The target is a DNA-binding protein from Actinomycetes.

Target sequence: MTEDRAAVPPSDLTPRIGKVATRELAHHGYTRYEDLTRATAKELLAIHGVGPTSIRILGEELAERGSGFREG

Starting minibinder sequence: SPAEQREARELEAVAEILRRKIEGALSPASPPASIEELKDYIEDAKTLYEWLAEAYNKTSSERYKRTYQGYMTELEGFLRRLKRAAA

Modelled complex:
């Protein structure tokens, strides 16, 4: 039998969003900025620990990378 | 305009989601939110307030101004309640 550790996956997202948002986004499959382009801001806001402040910060980071949240 | 209407719908949706989260966190029927969670909600309320204020100042629509001001007033109330809970 194999034991797997179900720890929080590593995240490339800026630590400016804080530990709670980082953990909750990672648990929902959002650990890279590329992942965020597949979600709308509304979808991310539904995640516990993710609020307007996190959306503002992540949106700024995406814009600097020439990208953005999914429209819609 | 279509862009202005889209912005208004987006701000309303964010405000309603945040309202539900804050009301849940402050509900006597729920376990007390941690101080860290309350501080996060305070920052979220401030961020949304700033977005609403910017939209308020940009629009010439009295209907949109009233809508934005209503959410801003609600957020002021939430800020007072959150700060009391975090004290």
């Amino acid at each position: 039998m194999t034991e797997d550790r179900a720890a929080v996956p590593p995240s490339d997202l800026t630590p400016r969003i804080g530990k709670v948002a980082t953990r909750e986004l990672a648990h929902h499959g959002y650990t890279r900025y590329e992942d965020l382009t597949r979600a709308t801001a509304k979808e991310l806001l539904a995640i516990h620990g993710v609020g307007p402040t996190s959306i503002r910060i992540l949106g700024e980071e995406l814009a600097e990378r020439g990208s953005g949240f999914r429209e819609g | 305009s279509p862009a202005e209407q889209r912005e208004a719908r987006e701000l309303e949706a964010v405000a309603e989601i945040l309202r539900r989260k804050i009301e849940g966190a402050l509900s006597p029927a729920s376990p007390p939110a941690s101080i860290e969670e309350l501080k996060d909600y305070i920052e979220d309320a401030k961020t949304l307030y700033e977005w609403l204020a910017e939209a308020y100042n940009k629009t010439s629509s009295e209907r949109y101004k009233r809508t934005y001001q209503g959410y801003m007033t609600e957020l002021e109330g939430f800020l007072r309640r959150l700060k009391r809970a975090a004290a």

All structures and changes in binding described here were predicted by computer, and none was measured in the lab.

The first variant was Q5E/W51E, which put acidic side chains into the binder's first and second helices. Gln5 had no consistent contact with the target, while Trp51 lay against the target's Pro52 and Arg56. In this model, the pair appeared to leave the binder far worse at binding, and the starting sequence remained the working design. The variant could not be placed on the target with any confidence. Losing the tryptophan was the likelier cause, since its broad ring can cover a proline and the flank of an arginine in a way that glutamate cannot, but the substitutions were not tested separately.

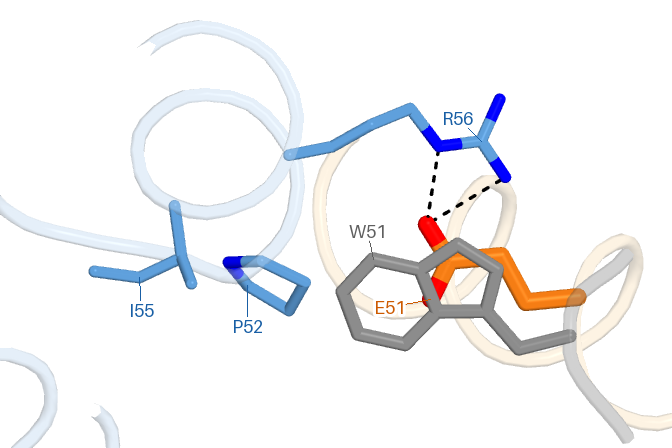
W51E beside the target's Pro52, Ile55 and Arg56, with the old side chain in gray, the new one in orange and target residues in blue. The close-ups each come from a single predicted structure, whose polar contacts are dashed; only those that persist from model to model count as bonds in the text.

Next came E54A/S61N. Glu54 sat in the binder's second helix and Ser61 in a loop, and neither made regular contact with the target. The pair amounted to a predicted upgrade to binding, and both substitutions entered the working design. Ala54 and Asn61 stayed clear of the target too, so the contacts did not explain the gain. Alanine favors helices and asparagine often suits turns, so the fold may have been steadied, though neither substitution could be credited individually.

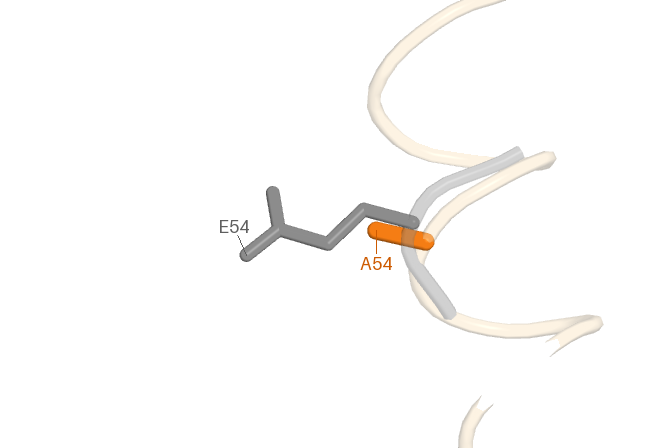
E54A, with no target residue near enough to be drawn.

D44T altered a well-connected residue in the binder's second helix. Asp44 rested against the target's Gly51 and Pro52, its side chain hydrogen-bonded to both the backbone and the side chain of the target's Thr53, and its own backbone also bonded to Thr53. In silico, the variant's affinity fell far below that of the working design. No reliable bound arrangement emerged. This part of the target is the start of a helix, where exposed backbone NH groups welcome a negatively charged acceptor. Threonine, neutral and branched close to the backbone, probably could not take over that role.

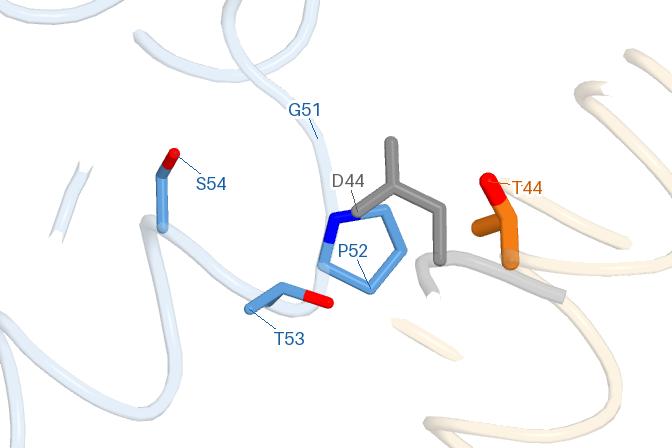
D44T and the target's Gly51, Pro52, Thr53 and Ser54.

E36R reversed a charge earlier in the same binder helix, where Glu36 only grazed the target's Val20. With this substitution, binding was predicted to be poorer, and the glutamate stayed. Arg36 found no lasting partner on the target. So faint an original contact hardly accounted for the decline. One possibility was that extra positive charge was unwelcome near a target surface bearing basic residues of its own.

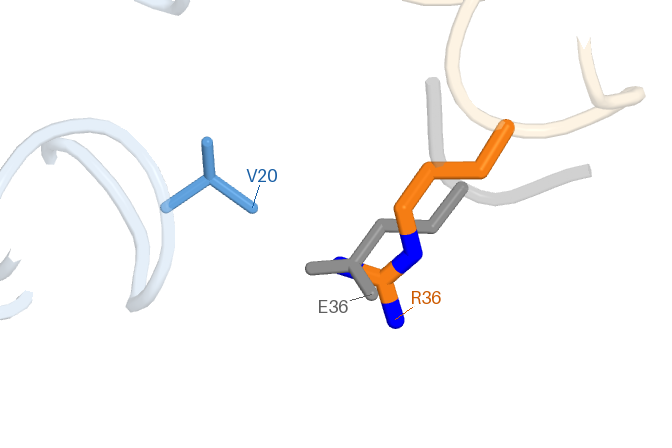
E36R shown with the target's Val20.

E43I replaced the binder's Glu43, which hydrogen-bonded to the target's Thr53 through its backbone. Given this substitution, computed binding dropped steeply, and the working design was left as it was. Ile43 packed against Thr53, but the hydrogen bond was no longer seen. A backbone bond does not require any particular side chain, yet it does require close, accurate positioning. The branched isoleucine may have disturbed the approach of the binder's helix to Thr53.

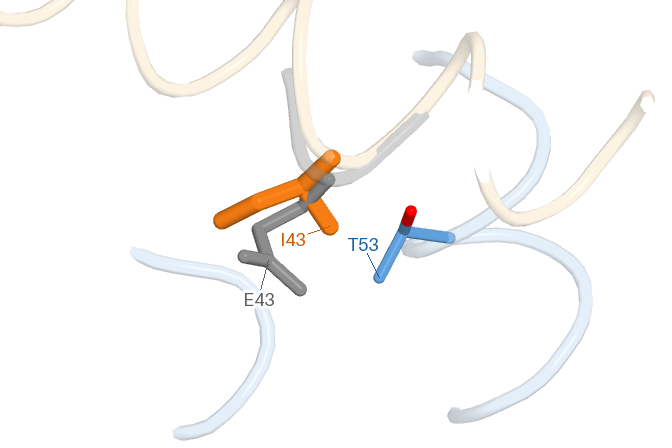
E43I next to the target's Thr53.

L48Y put an aromatic ring in place of Leu48, a residue of the binder's second helix that just brushed the target's Pro52. Swapped into the working design, it impaired modelled binding and was not kept. Tyr48 did pack against Pro52, but other contacts gave way. The binder's Lys21 lost its hydrogen bond to the backbone of the target's Ile47, and the binder's Thr47 lost both its hydrogen bond to Thr53 and its packing against Arg56. The larger ring seemed to have made room for itself at the expense of its neighbors.

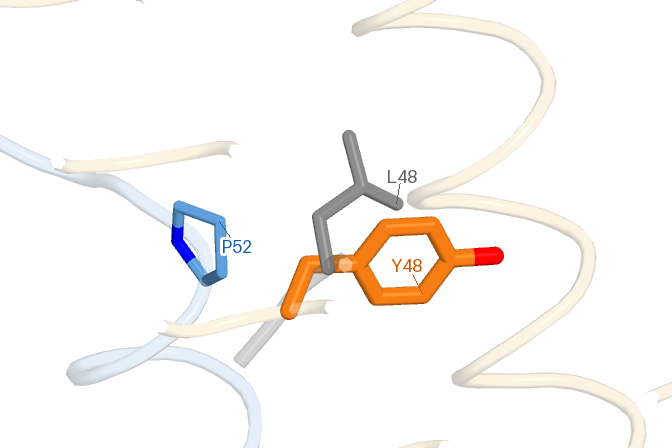
L48Y alongside the target's Pro52.

D44N returned to the binder aspartate that lay against the target's Gly51 and Pro52 and hydrogen-bonded to Thr53. In this model, the substitution appeared to leave the binder much worse at binding, so Asp44 was retained. The prediction offered no trustworthy complex. Asparagine is almost the same size and shape as aspartate, but it lacks the charge and trades an accepting oxygen for a donating NH2 group. That suggested the site depended on the carboxylate itself, and that a matching outline was not enough.

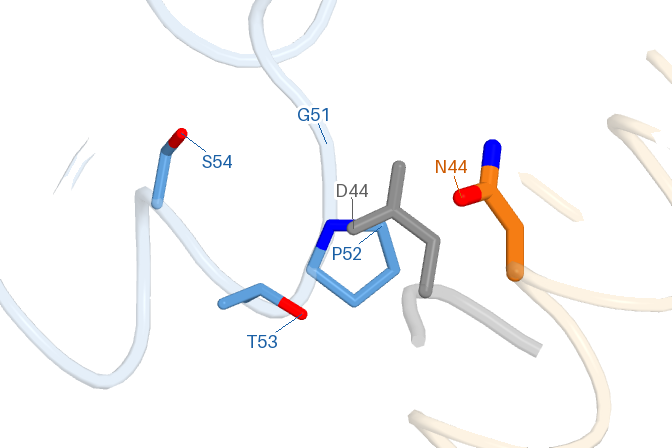
D44N with the target's Gly51, Pro52, Thr53 and Ser54.

L18I/E37F changed both of these binder helices. Leu18, in the first, packed against the target's Pro52, and Glu37, in the second, made only glancing contact with the target's His48. The combination was a large predicted downgrade to binding and was set aside. Ile18 still met Pro52 and Phe37 had no stable contact, but the binder had shifted on the target. Its Arg9 gained a salt bridge to Glu71, its Glu10 packed against Phe69, and its Val14 reached Pro52. Meanwhile, the binder's Lys21 lost its hydrogen bonds to the backbone of Ile47 and Val50, and Glu43 lost its backbone bond to Thr53. The new contacts apparently did not make up for those bonds, and either substitution could have caused the shift.

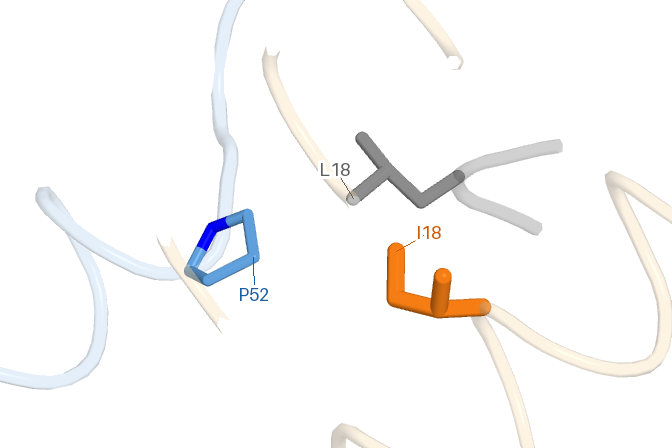
L18I near the target's Pro52.

L18W/D44G enlarged one binder side chain and removed another. Both Leu18 and Asp44 touched the target's Pro52, and Asp44 also contacted Gly51 and hydrogen-bonded to Thr53. In silico, affinity declined sharply relative to the working design, which was unchanged. The model found no convincing way to dock this variant. Glycine has no side chain to accept hydrogen bonds and tends to loosen a helix, so its loss of the carboxylate fitted the earlier results at position 44. Tryptophan may have added crowding, but its share could not be separated out.

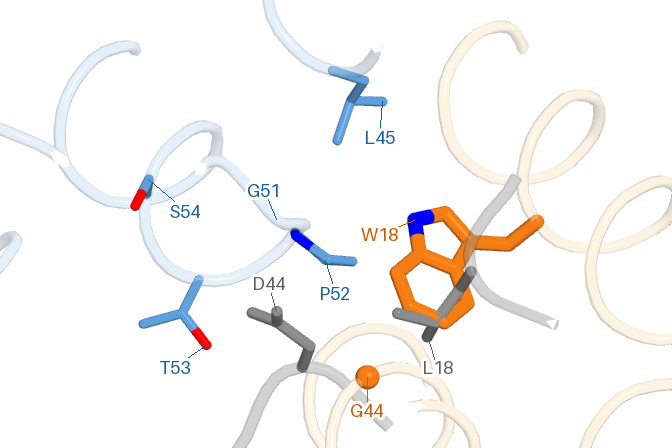
L18W/D44G among the target's Leu45, Gly51, Pro52, Thr53 and Ser54.

K21L/E36Y exchanged two charged binder residues for uncharged ones. Lys21, in the first helix, hydrogen-bonded to the backbone of the target's Leu45, Ile47 and Val50, whereas Glu36 scarcely reached the target's Val20. With both substitutions made, binding was expected to be far poorer, and neither was carried forward. The binder's position on the target became uncertain. Lysine's ammonium group can donate to a cluster of backbone carbonyls where a helix ends and turns into a loop, and leucine has nothing to offer them. This was a plausible cause, although Tyr36 may have contributed.

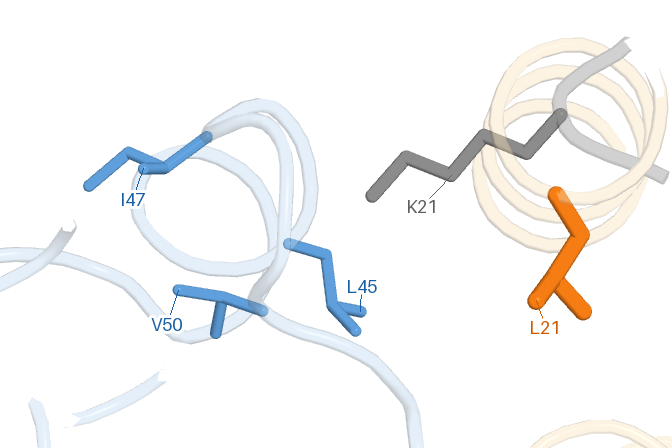
K21L facing the target's Leu45, Ile47 and Val50.

D44E kept the negative charge of the binder's Asp44 while lengthening the side chain that sat against the target's Gly51, Pro52 and Thr53. Predicted binding dropped heavily, and the working design kept its aspartate. Again there was no dependable model of the complex. The extra methylene presumably carried the carboxylate beyond the spot where it could bond to Thr53. Taken with the threonine, asparagine and glycine variants, this implied that position 44 needed both the charge and the short reach of aspartate.

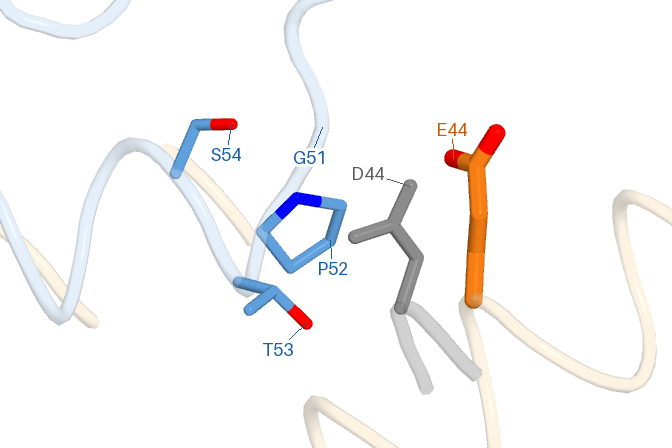
D44E beside the target's Gly51, Pro52, Thr53 and Ser54.

K21P changed only the binder lysine that bonded to the backbone of the target's Leu45, Ile47 and Val50. Placed in the working design, it severely impaired computed binding and was dropped. No well-defined binding mode was found. Like leucine, proline cannot donate hydrogen bonds to those carbonyls, which pointed to the missing ammonium group as a shared problem. Proline also tends to kink a helix, so damage to the fold could have added to the loss.

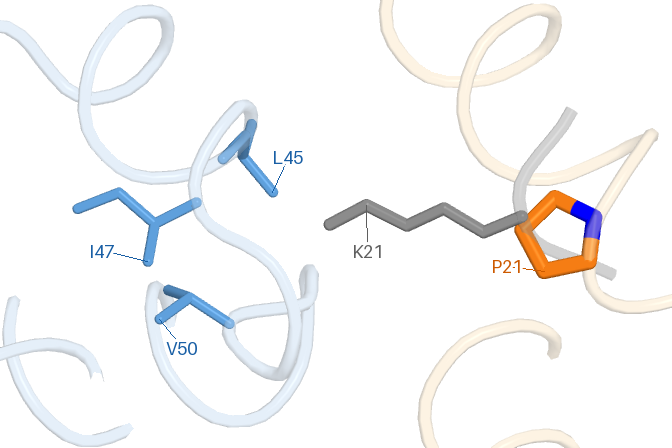
K21P with the target's Leu45, Ile47 and Val50.

V14A trimmed a side chain in the binder's first helix, where Val14 packed against the target's Leu45. In this model, the substitution appeared to leave the binder better at binding, and it joined Ala54 and Asn61 in the working design. Ala14 now only skimmed Leu45, and the binder's Leu18 no longer packed against Pro52. In exchange, the binder's Leu48 settled onto Pro52, and its Ala13 regained a contact with the target's Lys42 that the starting design had shown. The smaller, helix-friendly residue may have let the binder seat itself more comfortably.

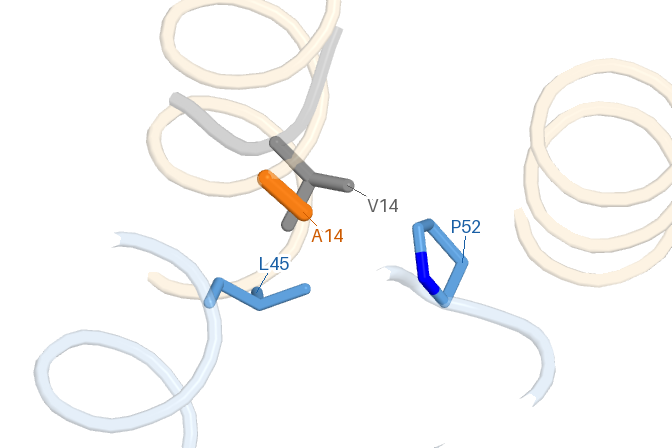
V14A shown with the target's Leu45 and Pro52.

K58R exchanged one basic residue for another in the binder's second helix, at a position with no persistent target contact. It came out as a roughly neutral change for predicted binding, and Lys58 was kept. Arg58 did not engage the target either. Preserving the charge at a site away from the interface probably left the important interactions undisturbed.

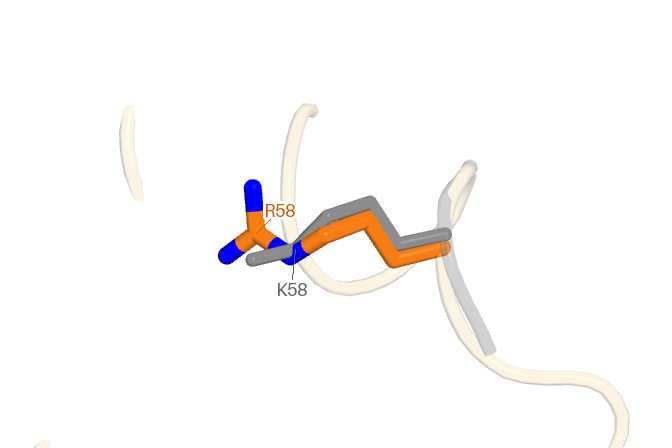
K58R, with no target residue within drawing range.

A13I added bulk to the binder's first helix, where Ala13 lay against the target's Lys42. In silico, the variant's affinity was far below that of the working design, and the alanine remained. Ile13 still packed against Lys42, so the contacts alone did not explain the loss. The helix may pass so close to the target here that a methyl group fits well and a larger, branched side chain does not.

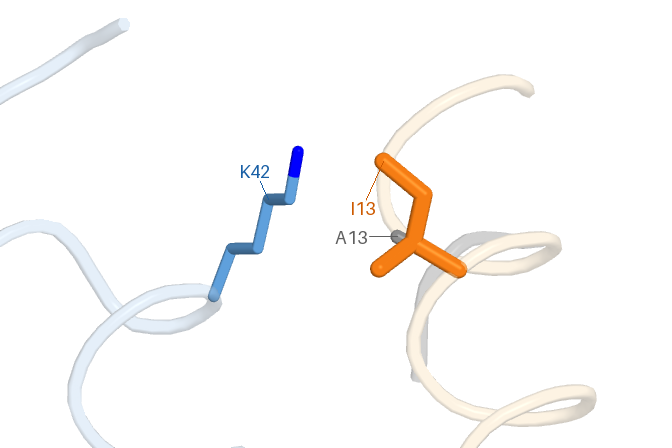
A13I against the target's Lys42.

A45V enlarged the binder's Ala45, which directly followed Asp44 in the second helix but had no regular contact with the target. With this substitution, binding was predicted to be better, and Val45 was adopted into the working design. The valine made no consistent target contact either, leaving the gain without a direct explanation. It may have improved packing within the binder and so helped to hold the neighboring interface residues in place.

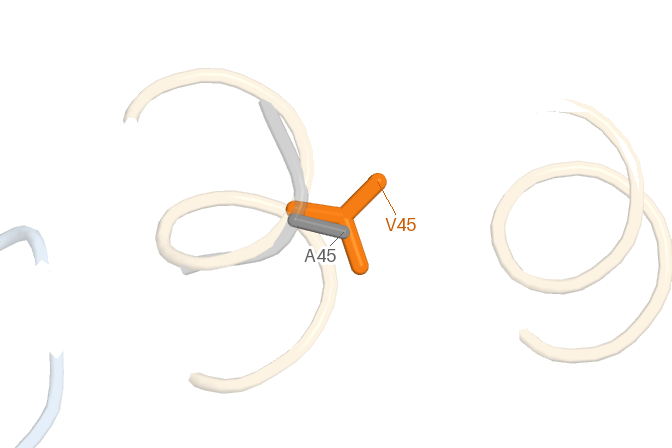
A45V, with no target residue close enough to appear.

That variant was the best design overall. It carried V14A/A45V/E54A/S61N, was predicted to bind far better than the starting design, and had a confidently modelled interface.

Final sequence: SPAEQREARELEAAAEILRRKIEGALSPASPPASIEELKDYIEDVKTLYEWLAAAYNKTSNERYKRTYQGYMTELEGFLRRLKRAAA

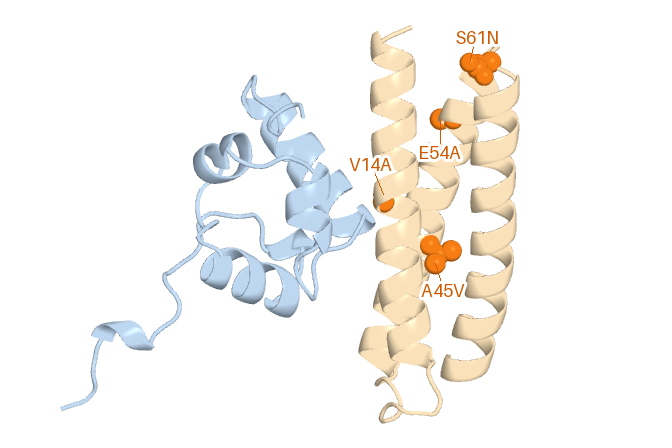
The whole final complex, with the target in pale blue, the binder in pale orange and the side chains that differ from the start as orange spheres.

For this target, the predictions favored a binder built around precise hydrogen bonds to exposed backbone. They called for aspartate at binder position 44, against the target's Gly51, Pro52 and Thr53, and lysine at position 21, donating to the backbone of Leu45, Ile47 and Val50. The binder's Glu43 backbone and Thr47 side chain added further bonds to Thr53. Around these, the favored design packed Thr47, Leu48 and the broad ring of Trp51 against the target's Pro52, with Thr47 also reaching Arg56 and Trp51 reaching Ile55 and Arg56. On the first helix, the binder's Ile17 covered the target's Leu45, and small alanines were preferred at positions 13 and 14, near Lys42 and Leu45.

The predictions argued against replacing Asp44, even with a close relative, and against giving up Lys21 or, less certainly, Trp51. They also disfavored isoleucine at binder positions 13 and 43, tyrosine at 48 and arginine at 36. New packing did not pay when it cost the central hydrogen bonds. The modelled gains came instead from trimming one interface side chain and from changing residues that did not steadily touch the target.